Client: The target is a TPR repeat-containing protein from Methylacidiphilum, possibly a single domain of it.

Target sequence: MGFTFSMTLNEFMDIIEKNDSPPEFLSPPLQALFFEKKGNWERAHRIVQRYEDKDCCWVHAFLHRKEGDISNSRYWYARAGKEAGEDFEAEWRSIALSLLGR

Starting minibinder: QRREEEERRERERRHELIRAFFRRAVDQLMEYAEEEGMTAEQAKEQGTREFNKYAGRARSPALREFFEELHPEVLAEIERQAAEQEARRRREQ

The predicted pose of the binder on its target:
């Protein structure tokens, strides 16, 4: 139980750079981050709205904050148990590292 | 035809990325296994549990087939590294 196969951020960024769509073996919140990094907000949002786990809630909150829907983003941050970051790129990276570490 | 070729190239690139990931992951598993004194069978069991977390998300037949072919390759590499570790331990006794 102590060891896991965890993807590094560099490996995830390579996948994003070299693919047009997220590989199926990525978890749903990672697939949403993939689409967001590609600039496809709508596909990212479509994924996370199907789930209510804390990881998807965090990505969902991030998406709404990035589009400027602050009240909606605050609802999803509360459900994720997270607070909004100020730098979008830094928060994206923080979410990704949190997901990839598990 | 041109679309089909591009889809084939993307699939091959994805498979290369997956292979590279698992190669690195096995290397790190075997470093951990050596530190913890795991047997080859224990390392293969752990490797299979971790492999299945990724393979279990594959929905397309082509990707499922790829993972089915990849799993024995992962196990073979774990076995190879375990044997190398055991040989090294015996030389250092």
């Amino acid at each position: 139980m102590g060891f896991t196969f965890s993807m590094t951020l560099n490996e995830f960024m390579d996948i994003i750079e070299k693919n047009d769509s997220p590989p199926e073996f990525l978890s749903p919140p990672l697939q949403a981050l993939f689409f967001e990094k590609k600039g496809n907000w709508e596909r990212a949002h479509r994924i996370v709205q199907r789930y209510e786990d804390k990881d998807c809630c965090w990505v969902h909150a991030f998406l709404h904050r990035k589009e400027g829907d602050i009240s909606n983003s605050r609802y999803w941050y509360a459900r994720a148990g997270k607070e909004a970051g100020e730098d979008f790129e830094a928060e994206w990276r923080s979410i990704a590292l949190s997901l990839l570490g598990r | 035809q041109r679309r089909e070729e591009e889809e084939r190239r993307e699939r091959e690139r994805r498979h290369e990325l997956i292979r590279a990931f698992f190669r690195r992951a096995v290397d790190q598993l075997m470093e951990y296994a050596e530190e913890e004194g795991m047997t080859a069978e224990q390392a293969k069991e752990q490797g299979t549990r971790e492999f299945n977390k990724y393979a279990g998300r594959a929905r397309s037949p082509a990707l499922r087939e790829f993972f089915e072919e990849l799993h024995p390759e992962v196990l073979a590499e774990i076995e190879r590294q375990a044997a190398e570790q055991e040989a090294r331990r015996r030389r250092e006794q």

Where is the site?

Consultant: Near the target's N-terminus: a loop from F3 to T8, helical E11, I15 and K18, and a loop from N19 to S27. All structures and binding effects here are computed, not measured. Residues are the binder's unless marked as the target's. Each variant is compared with the reference, the best design so far.

Client: Q28 lies against target F3, and Q46 hydrogen-bonds to its backbone. What does Q28D/Q46L do?

Consultant: Predicted affinity is higher, and this becomes the reference. D28 keeps its contact, while L46 trades the hydrogen bond for packing against target F3. Leucine plausibly suits that ring, though either change could be responsible.

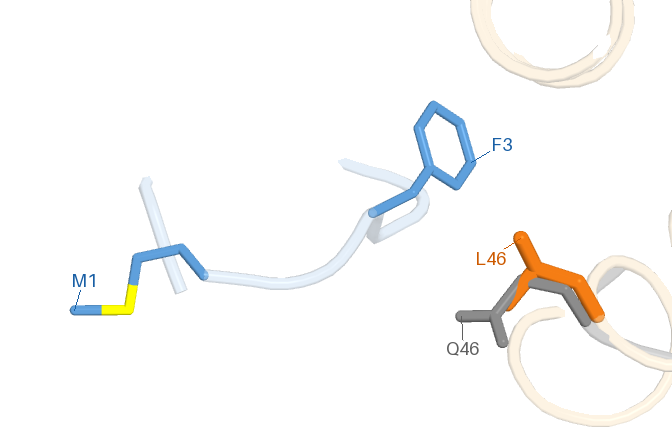
Q46L beside target M1 and F3, with the old side chain gray, the new one orange and target residues blue. These views use one predicted model apiece and draw its polar contacts as dashes; the text follows the consensus of the predictions, so the two can differ.

Client: Y32 also meets target F3, and G47 grazes target F5. What about Y32I/G47M?

Consultant: That gives a large predicted loss. I32 still reaches target F3 and M47 presses on target F5, but D28 and L29 lose contacts with those rings, and Y54 loses its backbone hydrogen bond to target F5. Methionine may crowd the space glycine leaves.

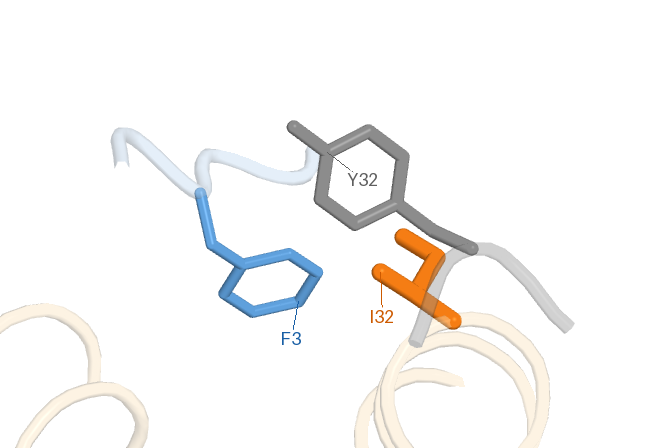
Y32I beside target F3.

Client: E10 sits near the like-charged target D20. E50 contacts target T4 and F5, hydrogen-bonding to the latter's backbone. How does E10Q/E50A fare?

Consultant: It is expected to be a weaker binder. Q10 hydrogen-bonds to target D20, and A50 keeps the packing but loses the backbone bond. That bond may matter more than relieving the repulsion.

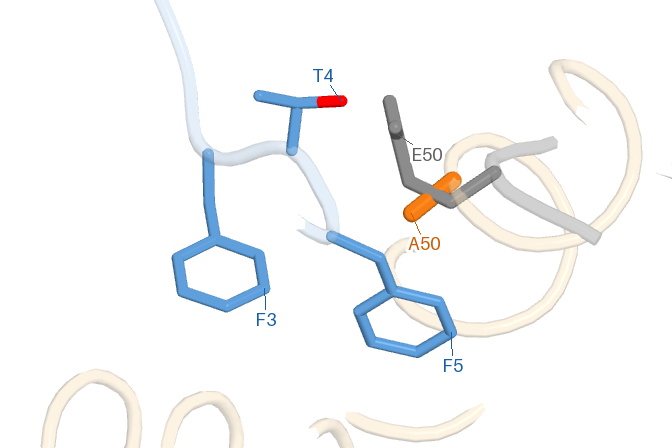
E50A with target F3, T4 and F5.

Client: In the reference, R59 has no stable target contact and L63 rests on target E24. What comes of R59K/L63F?

Consultant: A predicted gain, making this the new reference. The K59 backbone hydrogen-bonds to target E24, F63 spans target P23 and E24, and E10 gains a bond to the target D20 backbone. Together the changes probably seat this loop better, as aromatic rings often fit well against proline.

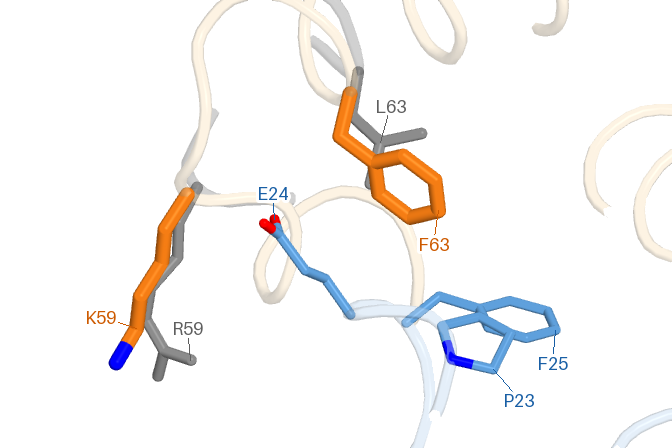
R59K/L63F with target P23, E24 and F25.

Client: L46 contacts target F3, while Y54 bonds to the target F5 backbone and touches target F25. And L46E/Y54F?

Consultant: Predicted affinity is about the same, so the reference stays. E46 only skims target F3. F54 loses the hydrogen bond but lies against target F5 and F25, which may compensate.

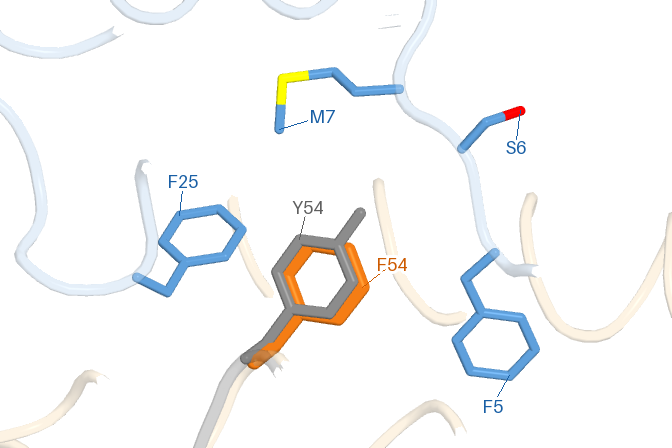
Y54F among target F5, S6, M7 and F25.

Client: F21 covers target S6 and M7, and L29 meets target F3 and F5. What happens with F21M/L29W?

Consultant: Predicted affinity is far lower. No reliable binding arrangement emerges, so contacts cannot explain it. Losing a rigid ring or inserting bulky tryptophan could each spoil the fit.

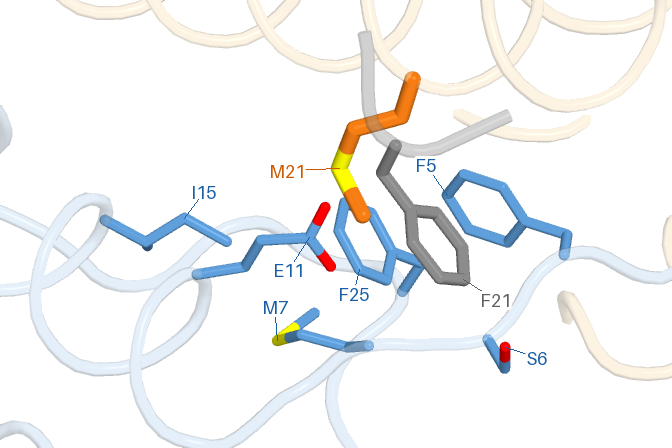
F21M with target F5, S6, M7, E11, I15 and F25.

Client: F21H/F63A replaces that same ring and the one over target P23 and E24. What is the result?

Consultant: It is expected to be a much weaker binder. H21 touches target M7 and hydrogen-bonds to target E11 and the target F5 backbone. A63 loses target P23, and Y54 loses its backbone bond. The new polar contacts apparently cannot replace the lost nonpolar surface.

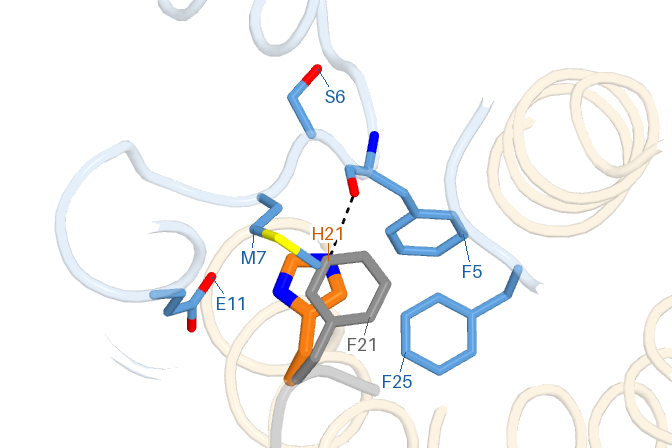
F21H with target F5, S6, M7, E11 and F25.

Client: Neither D27 nor A40 consistently touches the target. How does D27P/A40V compare?

Consultant: Predicted affinity is lower. Neither new residue engages the target, yet E10 and L17 lose contact with target D20 and K18, respectively. Proline may distort helix 1, which carries much of the interface.

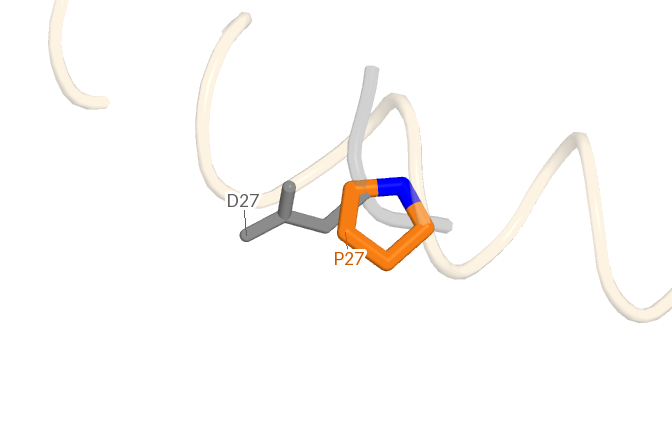
D27P, with no target residue near enough to be drawn.

Client: What about F21R/E50Q, changing the ring over target S6 and M7 and the glutamate bonded to the target F5 backbone?

Consultant: The predicted loss is large, and the complex has no dependable placement. A charge in phenylalanine's largely nonpolar niche is a plausible cause, but E50Q may contribute.

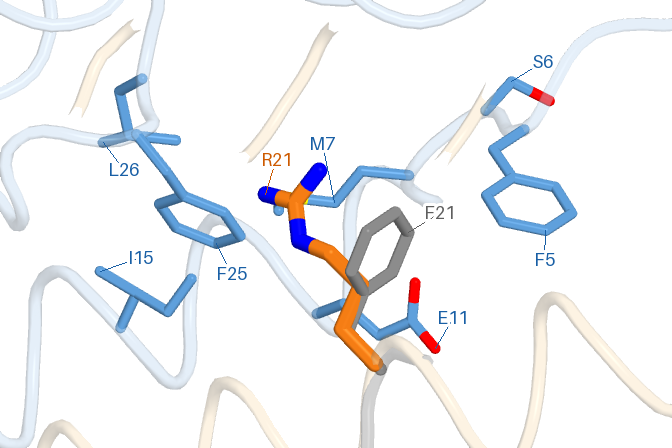
F21R laid onto the earlier design's pose, with target F5, S6, M7, E11, I15, F25 and L26.

Client: R14 leans on target P23, and A83 has no lasting target contact. What does R14E/A83R do?

Consultant: Predicted affinity is much lower. E14 only brushes target P23 and E24, R83 stays unengaged, and the contacts with target D20 and K18 from E10 and L17 disappear. The acidic target loop probably repels the added glutamate.

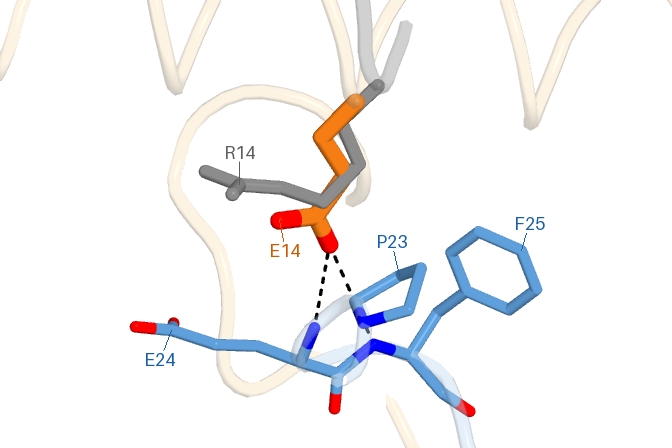
R14E with target P23, E24 and F25, the old binder laid onto the new pose.

Client: E10 now contacts target D20 and bonds to its backbone, while E50 holds target T4 and F5. How about E10T/E50N?

Consultant: Predicted affinity is essentially unchanged, and the reference stays. T10 lets go of the target, shedding repulsion and hydrogen bond alike. Unlike alanine, N50 keeps the bond to the target F5 backbone, suggesting that this bond matters more than the charge.

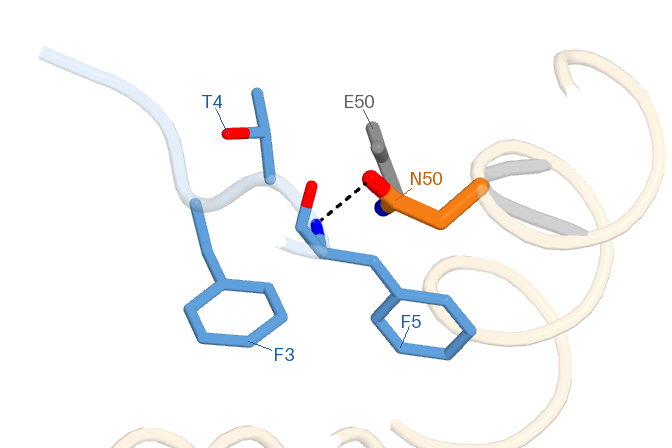
E50N with target F3, T4 and F5.

Client: F21Y/Y32R alters the rings against target S6 and M7 and against target F3. Where does that lead?

Consultant: To a large predicted loss, with no trustworthy docking to inspect. The extra hydroxyl may not fit at position 21, or arginine may cover target F3 poorly.

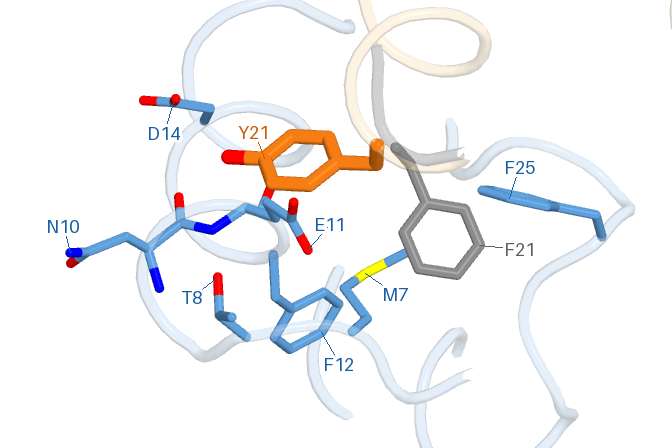
F21Y laid onto the earlier design's pose, with target M7, T8, N10, E11, F12, D14 and F25.

Client: And F21L/K59N, replacing the ring over target S6 and M7 and the lysine whose backbone bonds to target E24?

Consultant: This is expected to be a far weaker binder. L21 keeps target M7 but loses target S6, and F67 loses target F25. Since N59 preserves the backbone bond, leucine's smaller, nonplanar shape is the likelier cause.

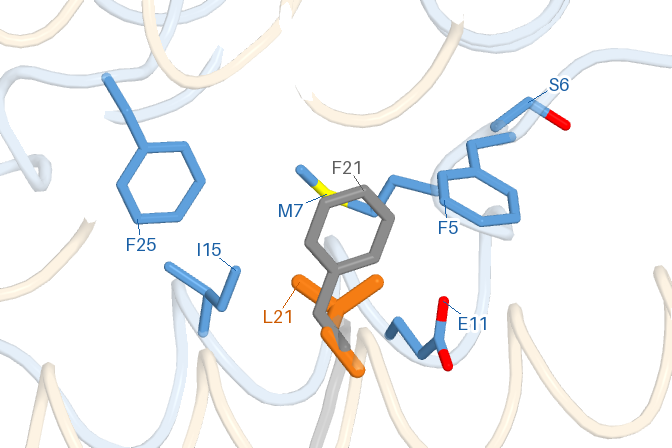
F21L with target F5, S6, M7, E11, I15 and F25.

Client: G47 and F51 each touch target F5 only lightly. What does G47P/F51Y give?

Consultant: Far lower predicted affinity, without a credible bound arrangement. Proline could disrupt helix 2 and fill the space beside target F5, though the tyrosine's role is unresolved.

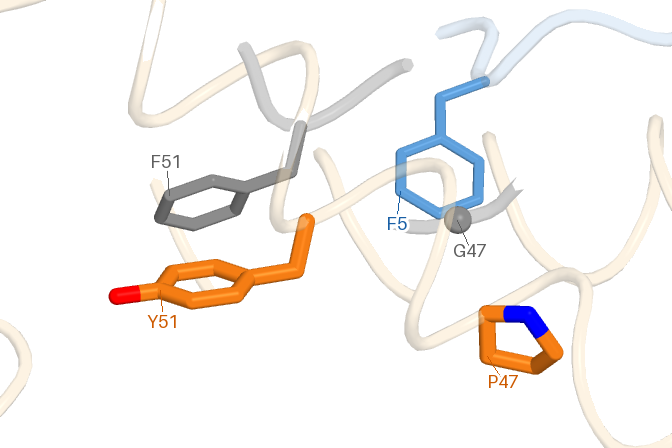
G47P/F51Y laid onto the earlier design's pose, beside target F5.

Client: D28 sits against target F3, and F51 grazes target F5. What about D28E/F51H?

Consultant: There is no clear predicted gain or loss, so the reference stands. Both new residues make similar contacts to the old, while F21 adds target F5 and E11. These positions seem to tolerate some variation.

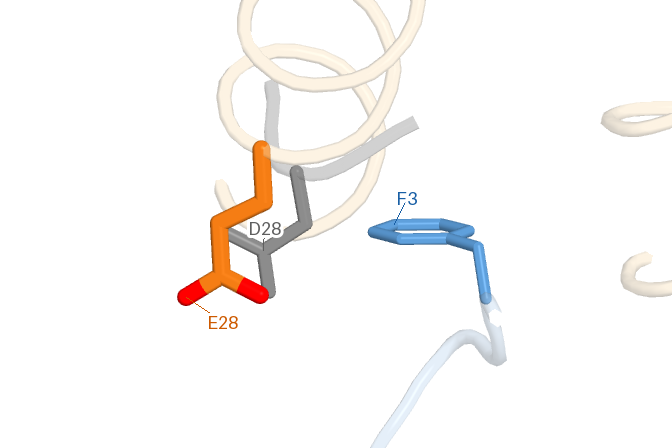
D28E beside target F3.

Client: G47 skims target F5, and R49 hydrogen-bonds to the target F3 backbone. How does G47V/R49K fare?

Consultant: It brings a large predicted loss. V47 pushes against target F5, K49 makes no persistent contact, and E50 loses target T4 and its bond to the target F5 backbone. Crowding at position 47 fits again, although the lost arginine bond could also matter.

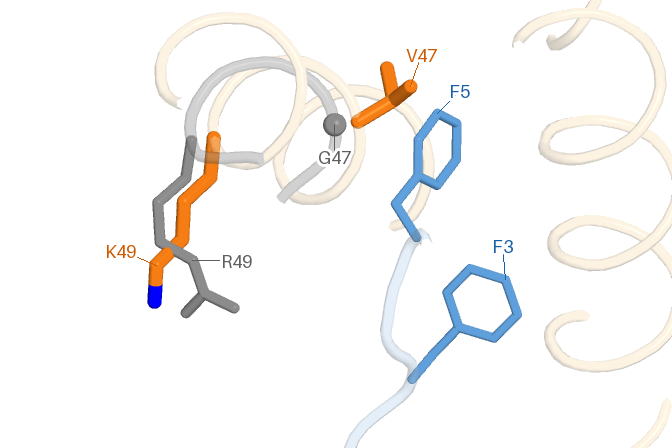
G47V/R49K with target F3 and F5.

Client: L17 lies against target I15 and K18, and A58 just reaches target E24. What happens with L17S/A58G?

Consultant: It is expected to be a stronger binder and becomes the reference. S17 and the R14 backbone hydrogen-bond to target N19, R13 forms a salt bridge with target D20, and I18 reaches target P23. G58 remains marginal, and R57 loses its bond to the target F25 backbone. Small, polar serine may let helix 1 settle closer, though glycine could contribute.

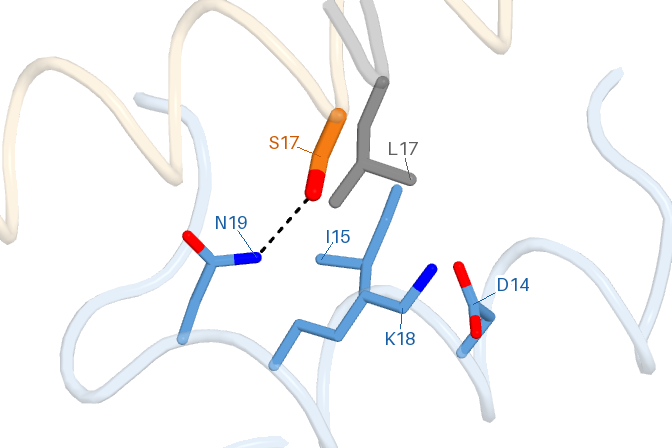
L17S with target D14, I15, K18 and N19.

Client: L29 meets target F3 and F5. Y54 contacts target F5 and F25 and bonds to the former's backbone. What about L29Y/Y54I?

Consultant: Predicted affinity is lower. Both new residues keep the packing partners, but I54 cannot make the hydrogen bond, and D28 and L46 lose target F3. The earlier F54 variant tolerates losing that bond, so bulk at position 29 or the missing ring at 54 seems likelier.

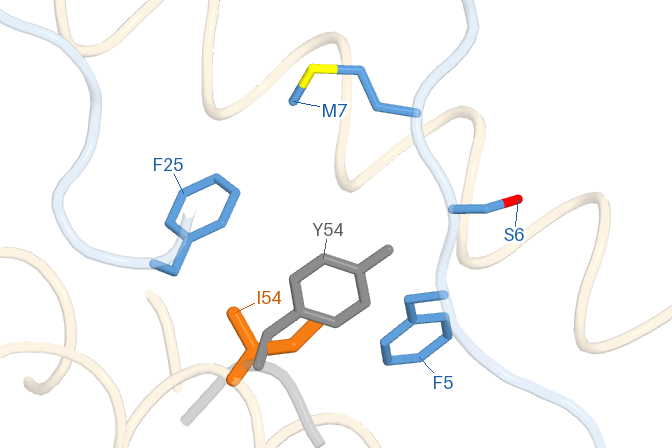
Y54I among target F5, S6, M7 and F25.

Client: Which design is best overall?

Consultant: The one carrying L17S/Q28D/Q46L/A58G/R59K/L63F. Its predicted affinity is far higher than the starting design's, and its interface is modelled confidently.

Final sequence: QRREEEERRERERRHESIRAFFRRAVDDLMEYAEEEGMTAEQAKELGTREFNKYAGRGKSPAFREFFEELHPEVLAEIERQAAEQEARRRREQ

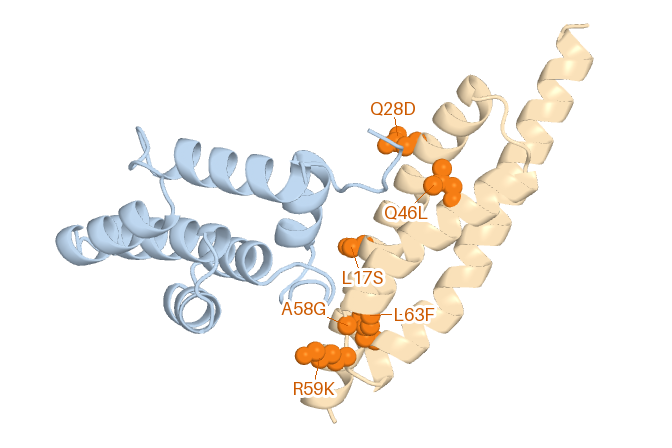
The whole final complex, with the target pale blue, the binder pale orange and side chains differing from the start as orange spheres.

Client: What does this target want from a binder?

Consultant: The predictions favor snug, mostly nonpolar cover for its exposed phenylalanines: L29, Y32 and L46 around target F3; F22, A25 and L29 around target F5; and I18, Y54, F63 and F67 around target F25. They favor phenylalanine at 21 over target S6 and M7, and glycine at 47. Every variant replacing either shows a large predicted loss, though changes always come in pairs, leaving individual blame uncertain.

Polar contacts complete the interface. R24, R49 and E50 bond to the target's N-terminal backbone, with asparagine also tolerated at 50, and R24 pairs with target E11. Along the acidic target loop, the predictions favor arginines at 13 and 14, a small polar residue at 17, and backbone bonds from positions 59 and 60 to target E24. They argue against an acid at 14, alanine at 50, extra bulk at 29 or 47, and prolines within the interface helices.